Scientist: The target is a group 1 glycosyl transferase from Phocaeicola, or possibly one domain of it: MQEKILIIAHLSFSGMGPYVSEIVNTLSPNDNINYFFFDMEDNFFEKNVKPELHSKSIFFKFHHGIISKADFLLGYYSAKYRRKLLSYCVKNEITIVHFINGCTDTKVLNKLHKKGIKTLVTVHDLHPHEQKKEFYKIWKYKVLAKQEMQNFKICPNLLTNSRLQYEELKRMFPEKNIFFHEFPSLVSSEIKNGNEIPPELRELQNKYILFFGRIEEYKGIGLLFDAFCQSSILNNKYTLVLAGKGKLPTKITDQTHNVILINRYIADKEIAYLYRNAAAVVYPYISATQSGVLSLACFFCTPMLVSDIPYFTSMVRQSKIAMTFKSGCIEDLTKQLKCLLNSDTLQMEKDQQVFYNKYYSNVSIRNSLLNIYLNLK

The starting design is a 69-residue minibinder: MSKEDKELFERFLYLHAKLKKNPGDEKTMDQYIDVIIMLQNVISDLVESGEFTPEDFEILKKLLDLFFP

Predicted starting complex, target first:
């Protein structure tokens, strides 16, 4: 019996867009897979999903109104989406629905199961980031977390891209099918082939230390800034380049000696220059369950320093692709960064190449995902 | 909305006000979260049916005002 799969992407923000597009772009138009993308105003999925999949794709956009705003807050766009989704599944004889970036809608899961459709839910964050929140945001996170956990309980098939989370899910749900495939590479074709110099770096003569990524508190950018500024060796010999869109800590300003802030969206065509010309890249994360960020440094063979959070440690333990420092510790960050910058990194760079080809190959991810679809309950 | 659904909205308002006075009340927060999830189901059912009364629209406006002031 030939299964017909529908992949559903609910979200395109907070890193979920590139996560989804890099996975689906490993797939072929000849695979028996259709796509349902919820696109926001920026049309991220329509722009970033490869053109040969478009004839098998729906790019759904909602229109705002008082009912849509209320449902958005309380899950309303999921209700309109649910109606369209269920009709699509029946019309197209869909046998498997894969919620590739999570599912908070229990009604849709129940309705699909009543129609005999198999479901697979990807678990992105089993333990979401703990952050200080306004009262309104606290209850919203609690609602989403509770609904998501309920959906993990009722879905027979769960998928994750973290080996630590895979083992935890197997312990938590011993009766379910728990699947794994590698986290997708962040390195798109535009990134691979890009050679544009960020305007902010055109006149830079110094070697630089790079932080790249959307600015969130859990990424520890303030710790890196403090470590750089407190070390006369670092701040006299190197420039610190902080690149990405987001709210910077107030202490970080463009008036700091040898610090360059590129506080904007970084175009894909600029990313290759950032990594190729960095003396080191630093990921000082306080927490992460899974991240594709290692793929950028490994592809460009950029000397890499990461914190010792469980996710990074699990990846580094398998290969010598990075040095580590004690998460949250300025003194250890400074020590390990100095050590990295004074080291011969040729072996690390070779290990990064091997690691990238082994874990981020498009063929490996596609084959794993297709095999998962053959083995659903 | 049924009579029971409107009572659920009134319970939401009560718990919302109670949490504004004491944001650290974990028992009240748990009840508040459960009521919100129940209200999501009610609103989702109304959207699926398309049977909105003027009173239903007034309740939706009150919810929006609380979350998008």
């Amino acid at each position: 019996m030939q299964e017909k799969i529908l992949i559903i992407a609910h979200l395109s923000f907070s890193g979920m867009g590139p996560y989804v597009s890099e996975i689906v772009n490993t797939l072929s138009p000849n695979d028996n897979i259709n796509y349902f993308f919820f696109d926001m105003e920026d049309n991220f999925f329509e722009k970033n999903v490869k053109p040969e999949l478009h004839s098998k794709s729906i790019f759904f956009k909602f229109h705002h109104g008082i009912i849509s705003k209320a449902d958005f807050l309380l899950g309303y766009y999921s209700a309109k989406y649910r109606r369209k989704l269920l009709s699509y599944c029946v019309k197209n004889e869909i046998t498997i629905v894969h919620f590739i970036n999570g599912c908070t809608d229990t009604k849709v899961l129940n309705k699909l199961h009543k129609k005999g459709i198999k479901t697979l839910v990807t678990v992105h964050d089993l333990h979401p980031h703990e952050q200080k929140k306004e009262f309104y945001k606290i209850w919203k996170y609690k609602v989403l977390a509770k609904q998501e956990m309920q959906n993990f309980k009722i879905c027979p098939n769960l998928l994750t891209n973290s080996r630590l989370q895979y083992e935890e899910l197997k312990r938590m749900f011993p009766e379910k099918n728990i699947f794994f495939h590698e986290f997708p590479s962040l390195v798109s074709s535009e990134i691979k082939n890009g050679n544009e110099i960020p305007p902010e770096l055109r006149e830079l003569q110094n070697k630089y230390i790079l932080f790249f990524g959307r600015i969130e508190e859990y990424k520890g950018i303030g710790l890196l800034f403090d470590a750089f500024c407190q070390s006369s060796i670092l701040n006299n010999k190197y420039t610190l380049v902080l690149a990405g869109k987001g709210k910077l800590p107030t202490k970080i300003t463009d008036q700091t000696h040898n610090v360059i802030l590129i506080n904007r969206y970084i175009a894909d065509k600029e990313i290759a220059y950032l990594y190729r010309n960095a003396a080191a890249v630093v990921y000082p994360y306080i927490s992460a369950t899974q991240s594709g960020v290692l793929s950028l440094a490994c592809f460009f063979c950029t000397p890499m320093l990461v914190s010792d959070i469980p996710y990074f440690t699990s990846m580094v333990r398998q290969s010598k692709i990075a040095m580590t420092f004690k998460s949250g510790c300025i003194e250890d960050l400074t020590k390990q960064l100095k050590c990295l910058l004074n080291s011969d990194t040729l072996q690390m760079e070779k290990d990064q190449q091997v690691f990238y080809n082994k874990y981020y190959s498009n063929v490996s991810i596609r084959n794993s995902l297709l095999n998962i679809y053959l083995n659903l309950k | 909305m049924s009579k029971e659904d409107k009572e659920l909205f009134e319970r939401f308002l009560y718990l919302h006000a109670k949490l504004k006075k004491n944001p650290g009340d974990e028992k009240t927060m748990d009840q508040y979260i459960d009521v919100i999830i129940m209200l999501q189901n009610v609103i989702s059912d109304l959207v699926e049916s398309g049977e909105f009364t003027p009173e239903d629209f007034e309740i939706l406006k009150k919810l929006l005002d609380l979350f998008f002031p």

What does the site look like?

Colleague: All structures and binding outcomes here are computed, with nothing measured experimentally. The site is mostly helical. The target offers hydrophobic surface around A70, L73 and L74 and around F135, W139 and V143, along with the positively charged R82, K107, K111 and K146.

The binder's second helix does most of the touching. Its I33, I36 and I37 lie along the target's stretch from W139 to Q147, Q40 and S44 make hydrogen bonds, and D34, D45 and E48 form salt bridges. Binder L64, F67 and F68 add packing from the third helix and the loop after it. This design is our first reference, meaning the best so far.

Scientist: What happens in the first round, with H16→L/D45→W?

Colleague: The variant is predicted to bind far more weakly. In the reference, H16 on the first helix only grazes target F135, while D45 pairs with target K107. Tryptophan cannot make that salt bridge, which is a plausible cost, but the variant has no reliable pose and the replacements cannot be separated.

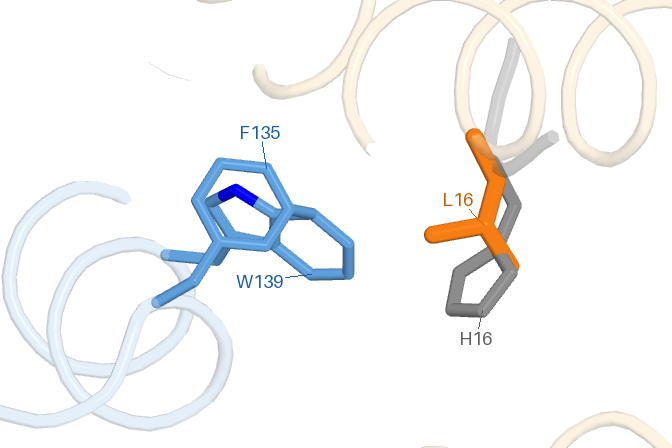
H16→L near target F135 and W139, with the old side chain gray, the new one orange and target residues blue. Here and below, any dashes link polar atoms that lie close in one sampled model; the text goes by what most predictions agree on, which may be fewer bonds.

Scientist: How about L19→Q/F52→L?

Colleague: Predicted binding is about the same, so the reference stays. Glutamine on the first helix rests against target F135 as leucine does, and loop position 52 has no lasting target contact either way. Elsewhere, binder L64 gains target L73, while binder Q40 and F67 lose their packing against target L74 and Y136, respectively.

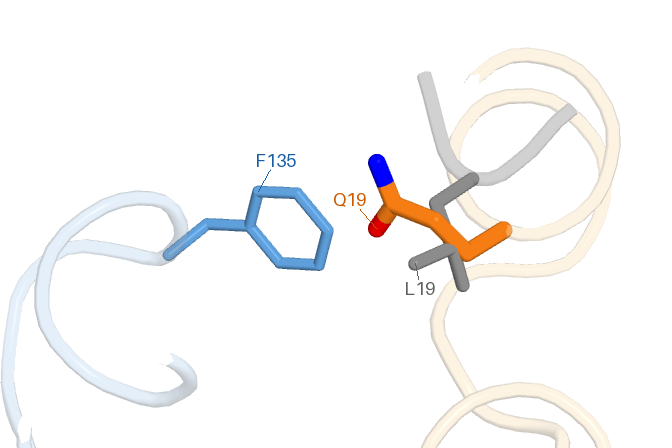
L19→Q beside target F135.

Scientist: And H16→L/S44→D?

Colleague: This pair is predicted to bind more weakly. Binder S44 hydrogen-bonds to target R82, so aspartate might seem a natural partner. With no trustworthy placement of the variant, it is unclear whether aspartate fits poorly or the cost comes from losing H16 at the interface's edge.

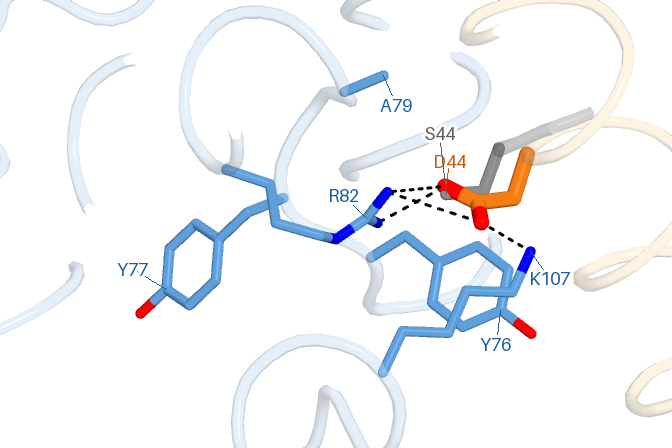
S44→D with target A79, R82 and K107.

Scientist: What does I37→N/D45→L do?

Colleague: It is predicted to make the design bind much more weakly. Binder I37 lies against target K146 and Q147, whose side chains have carbon stretches that a hydrophobic residue can cover. Asparagine probably covers them poorly, and leucine cannot keep the salt bridge to target K107. Either could matter, and the new contacts are uncertain.

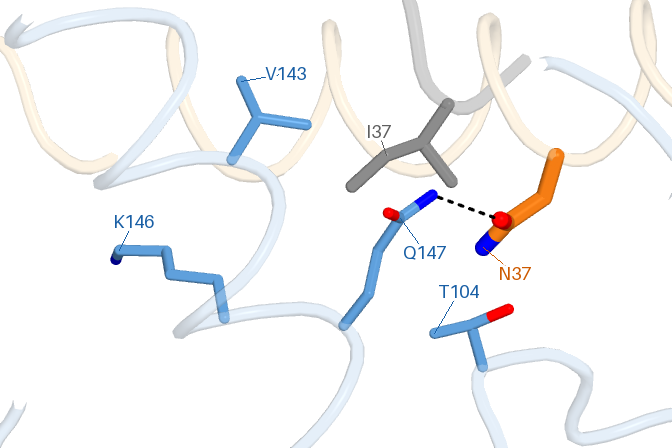
I37→N among target V143, K146 and Q147.

Scientist: Where does D34→T/S44→I land?

Colleague: Behind the reference, as it is predicted to bind more weakly. Threonine lacks the charge that pairs with target K146, and isoleucine lacks the hydroxyl that bonds to target R82. Losing those polar links is a reasonable explanation, though no dependable structure confirms it.

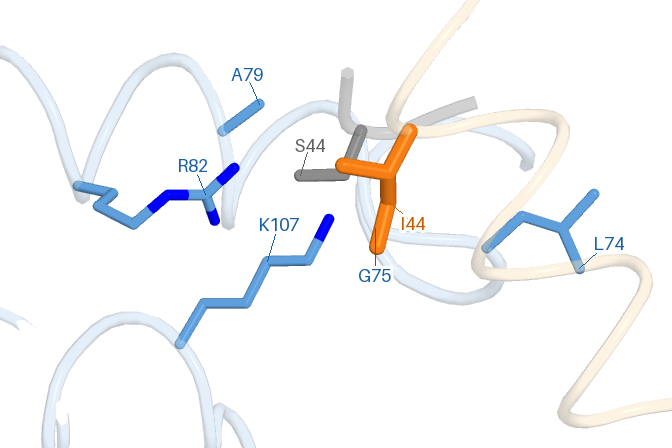
S44→I near target L74, R82 and K107.

Scientist: How does D34→E/F67→W compare?

Colleague: It is predicted to bind about as tightly as the reference and is not kept. Glutamate preserves the salt bridge to target K146. Tryptophan retains phenylalanine's contacts with target L73 and W139 but loses Y136, which the binder's P69 picks up. Both replacements conserve the original chemistry, which may be why they are tolerated.

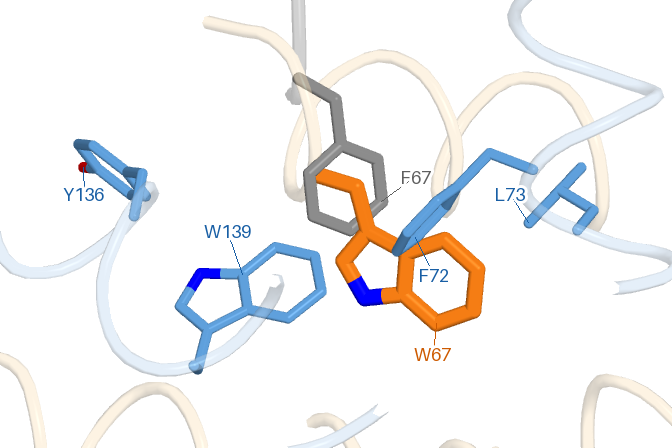
F67→W among target F72, L73, Y136 and W139.

Scientist: What about I33→F/S44→W?

Colleague: That design is expected to bind far more weakly. Binder I33 nestles among target W139, K142, V143 and K146, and S44 is a small polar partner for target R82. Aromatic rings might hold the second helix away from the target, but the variant's position is too uncertain to show a clash.

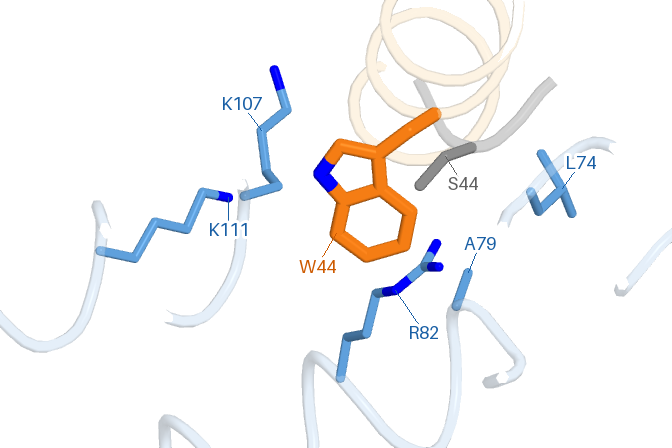
S44→W with target R82, K107 and K111.

Scientist: And D34→K/F68→M?

Colleague: The prediction is that it binds more weakly. Lysine puts a positive charge where aspartate pairs with target K146, so repulsion is plausible. Methionine also removes the ring that leans on target L73. The variant has no clear docking position, and neither replacement can be blamed alone.

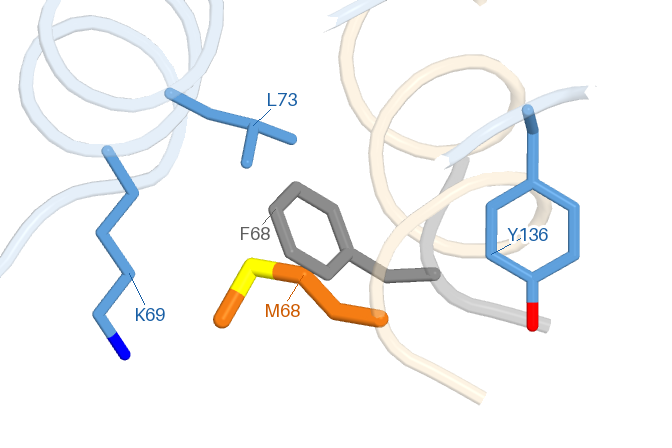
F68→M near target K69, L73 and Y136.

Scientist: What comes of D45→L/L64→E?

Colleague: A design predicted to bind much more weakly. It gives up the charge facing target K107 and puts a carboxylate where leucine touches target A70. Burying a charge against alanine is generally costly, although the modelled complex is too doubtful to say that happens here.

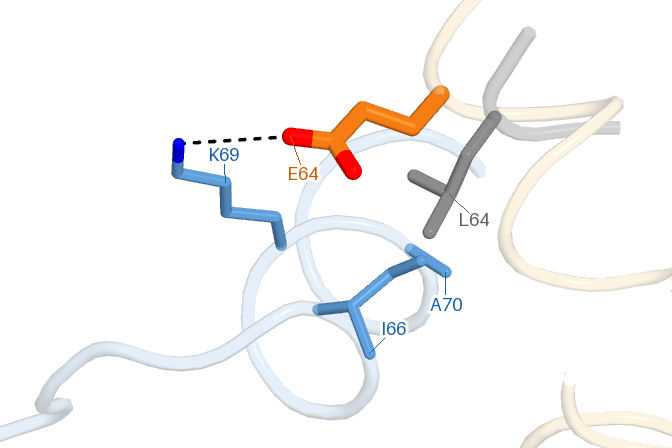
L64→E beside target I66, K69 and A70.

Scientist: What does I37→S do by itself?

Colleague: With serine, the design is predicted to bind more weakly, and here the effect belongs to one position. The new contacts are unresolved, but a short polar side chain probably cannot replace isoleucine's packing against target K146 and Q147.

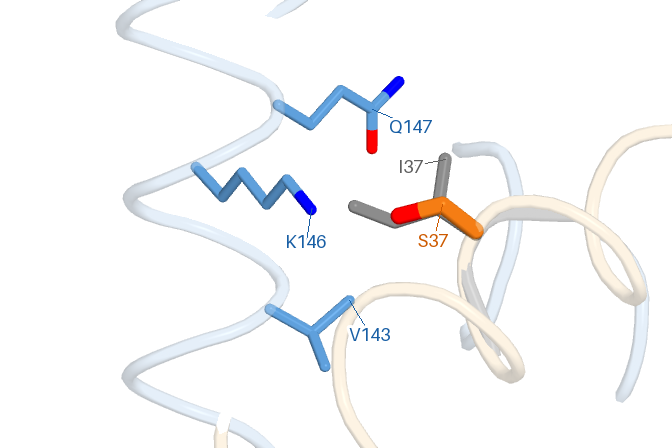
I37→S with target V143, K146 and Q147.

Scientist: How does I33→R/F67→S fare?

Colleague: It is expected to bind more weakly. Arginine brings positive charge to a position beside target K142 and K146, while serine removes the ring that meets target L73, Y136 and W139. Both seem unfavorable, though that is inferred from the old contacts, since no convincing pose emerges.

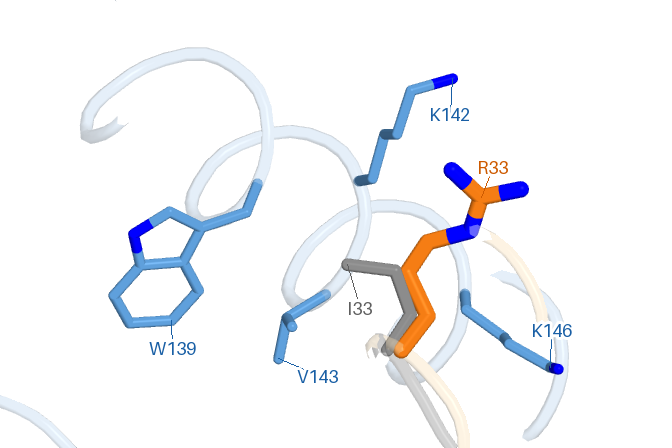
I33→R, laid onto the earlier design's pose, among target W139, K142, V143 and K146.

Scientist: And I33→V?

Colleague: This variant is predicted to bind more tightly and becomes the reference. Valine keeps contact with target K142 and V143 but drops W139 and K146, and binder F67 loses target Y136. Those losses do not explain the gain. Perhaps a slightly smaller branched hydrophobic residue lets the helix settle more comfortably.

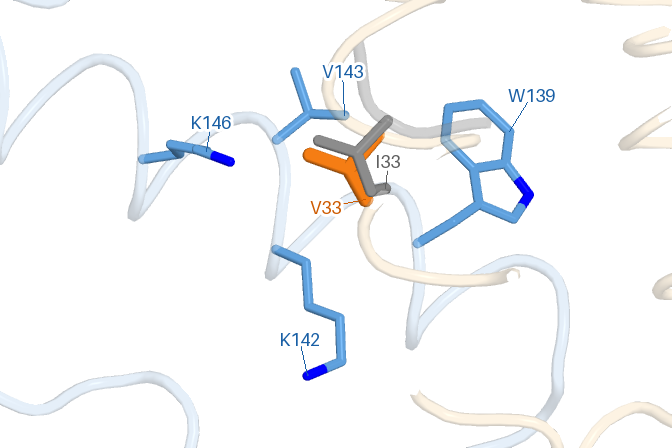
I33→V among target W139, K142, V143 and K146.

Scientist: With V33 in place, what about L63→M/F67→L?

Colleague: Together they are predicted to make the design bind more tightly, and both carry forward. On the third helix, L63 only brushes target L73, whereas flexible methionine packs against it. L67 keeps the contacts with target L73 and W139. Binder L60 also gains target L73, and binder F68 gains target W139. The hydrophobic face seems to fit better, though the credit belongs to the pair.

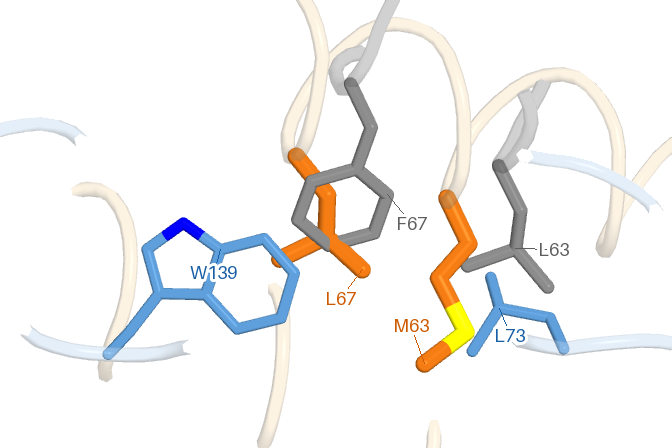
L63→M/F67→L with target L73 and W139.

Scientist: What is the outcome for I37→Q/F68→M?

Colleague: It is predicted to bind far more weakly, so the reference holds. There, I37 touches target V143, K146 and Q147, while glutamine keeps only K146. M68 retains phenylalanine's current contacts with target K69 and W139 and adds a backbone hydrogen bond to K69, but binder L60 loses target L73. Poorer packing at 37 would agree with the serine round, although methionine may contribute.

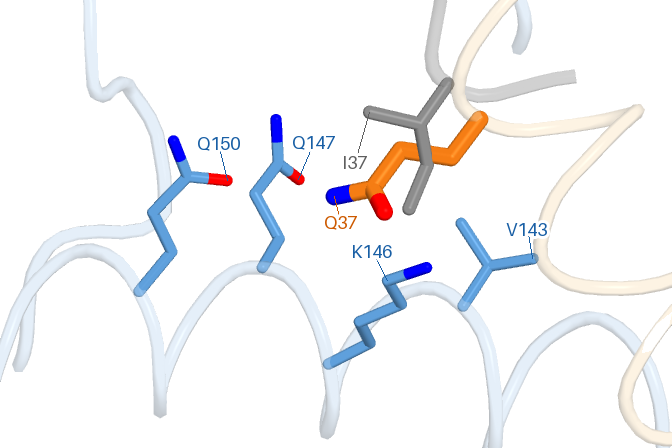
I37→Q near target V143, K146 and Q147.

Scientist: How about L19→Y?

Colleague: Predicted binding is essentially unchanged, and leucine stays. In this reference L19 hardly reaches target F135. Tyrosine hydrogen-bonds to that residue's backbone and lies against target W139, so added contacts do not necessarily improve a design.

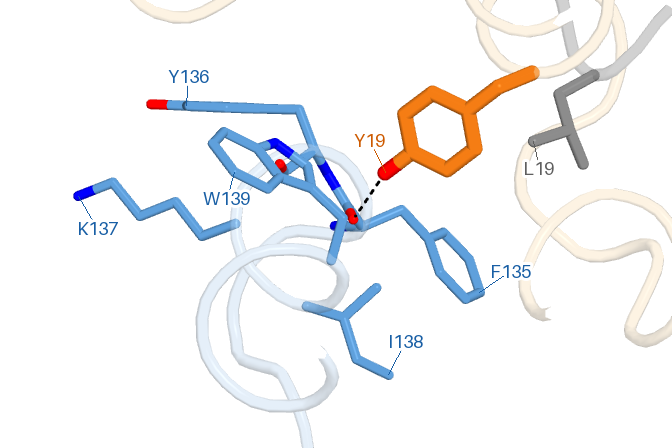
L19→Y beside target F135, Y136 and W139.

Scientist: And L19→M/L60→A?

Colleague: The pair is predicted to bind more tightly and becomes the reference. Methionine turns a glancing touch on target F135 into real packing. On the third helix, alanine largely gives up leucine's contacts with target L73 and L74, while binder I36 gains target F72 and binder I43 gains target L73. The smaller residue may make room for the second helix, but neither replacement is tested alone.

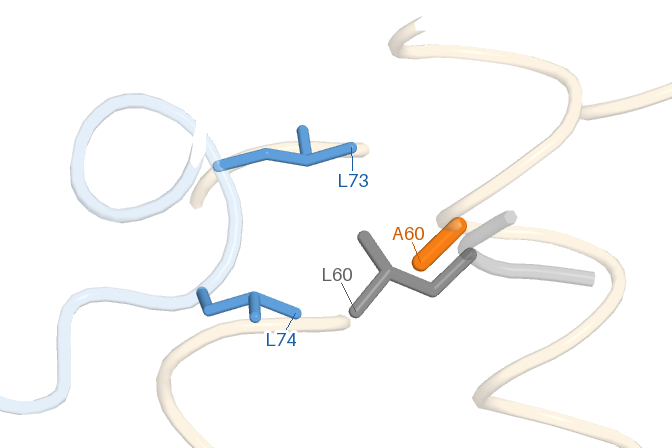
L60→A with target L73 and L74.

Scientist: Which design is best overall?

Colleague: The one carrying L19→M/I33→V/L60→A/L63→M/F67→L. It is predicted to bind far more tightly than the start, with a confidently modelled interface. Its sequence is: MSKEDKELFERFLYLHAKMKKNPGDEKTMDQYVDVIIMLQNVISDLVESGEFTPEDFEIAKKMLDLLFP

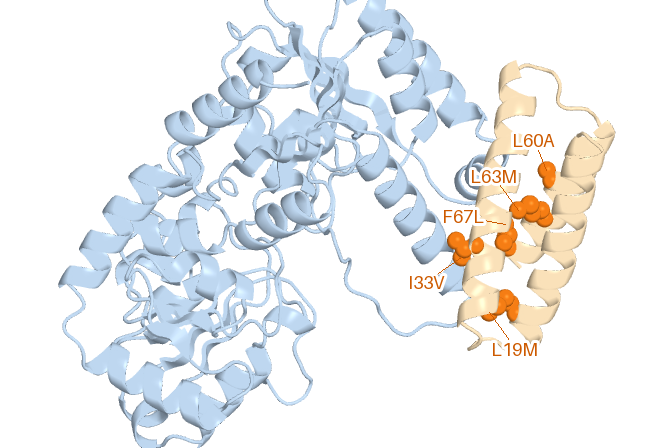
The whole final complex, with the target pale blue, the binder pale orange and side chains that differ from the start as orange spheres.

Scientist: So what does this target want from a binder?

Colleague: The predictions favor a closely fitted hydrophobic face with acidic edges. Binder M19, M29, Y32, V33, I36 and I37 cover the target's stretch from F135 to K146. Single replacements give the clearest evidence: valine over isoleucine at 33, and isoleucine over serine at 37. Binder I43, V47, M63 and L64 cover target L73 or L74, with alanine sufficient at 60, while binder L67 and F68 meet target W139.

Around that face, binder D30 and D34 pair with target K146, D45 with target K107, and E48 with target R82 and K111. Binder Q40 hydrogen-bonds to target Q147 and the F72 backbone, and binder S44 now bonds to target K107.

The predictions argue against polar residues at binder position 37. Less certainly, because these replacements come in pairs, they disfavor losing the acid at 34 or 45, replacing the small serine at 44, putting a bulky or positive residue at 33, making 64 or 67 polar, and introducing leucine at 16 or methionine at 68.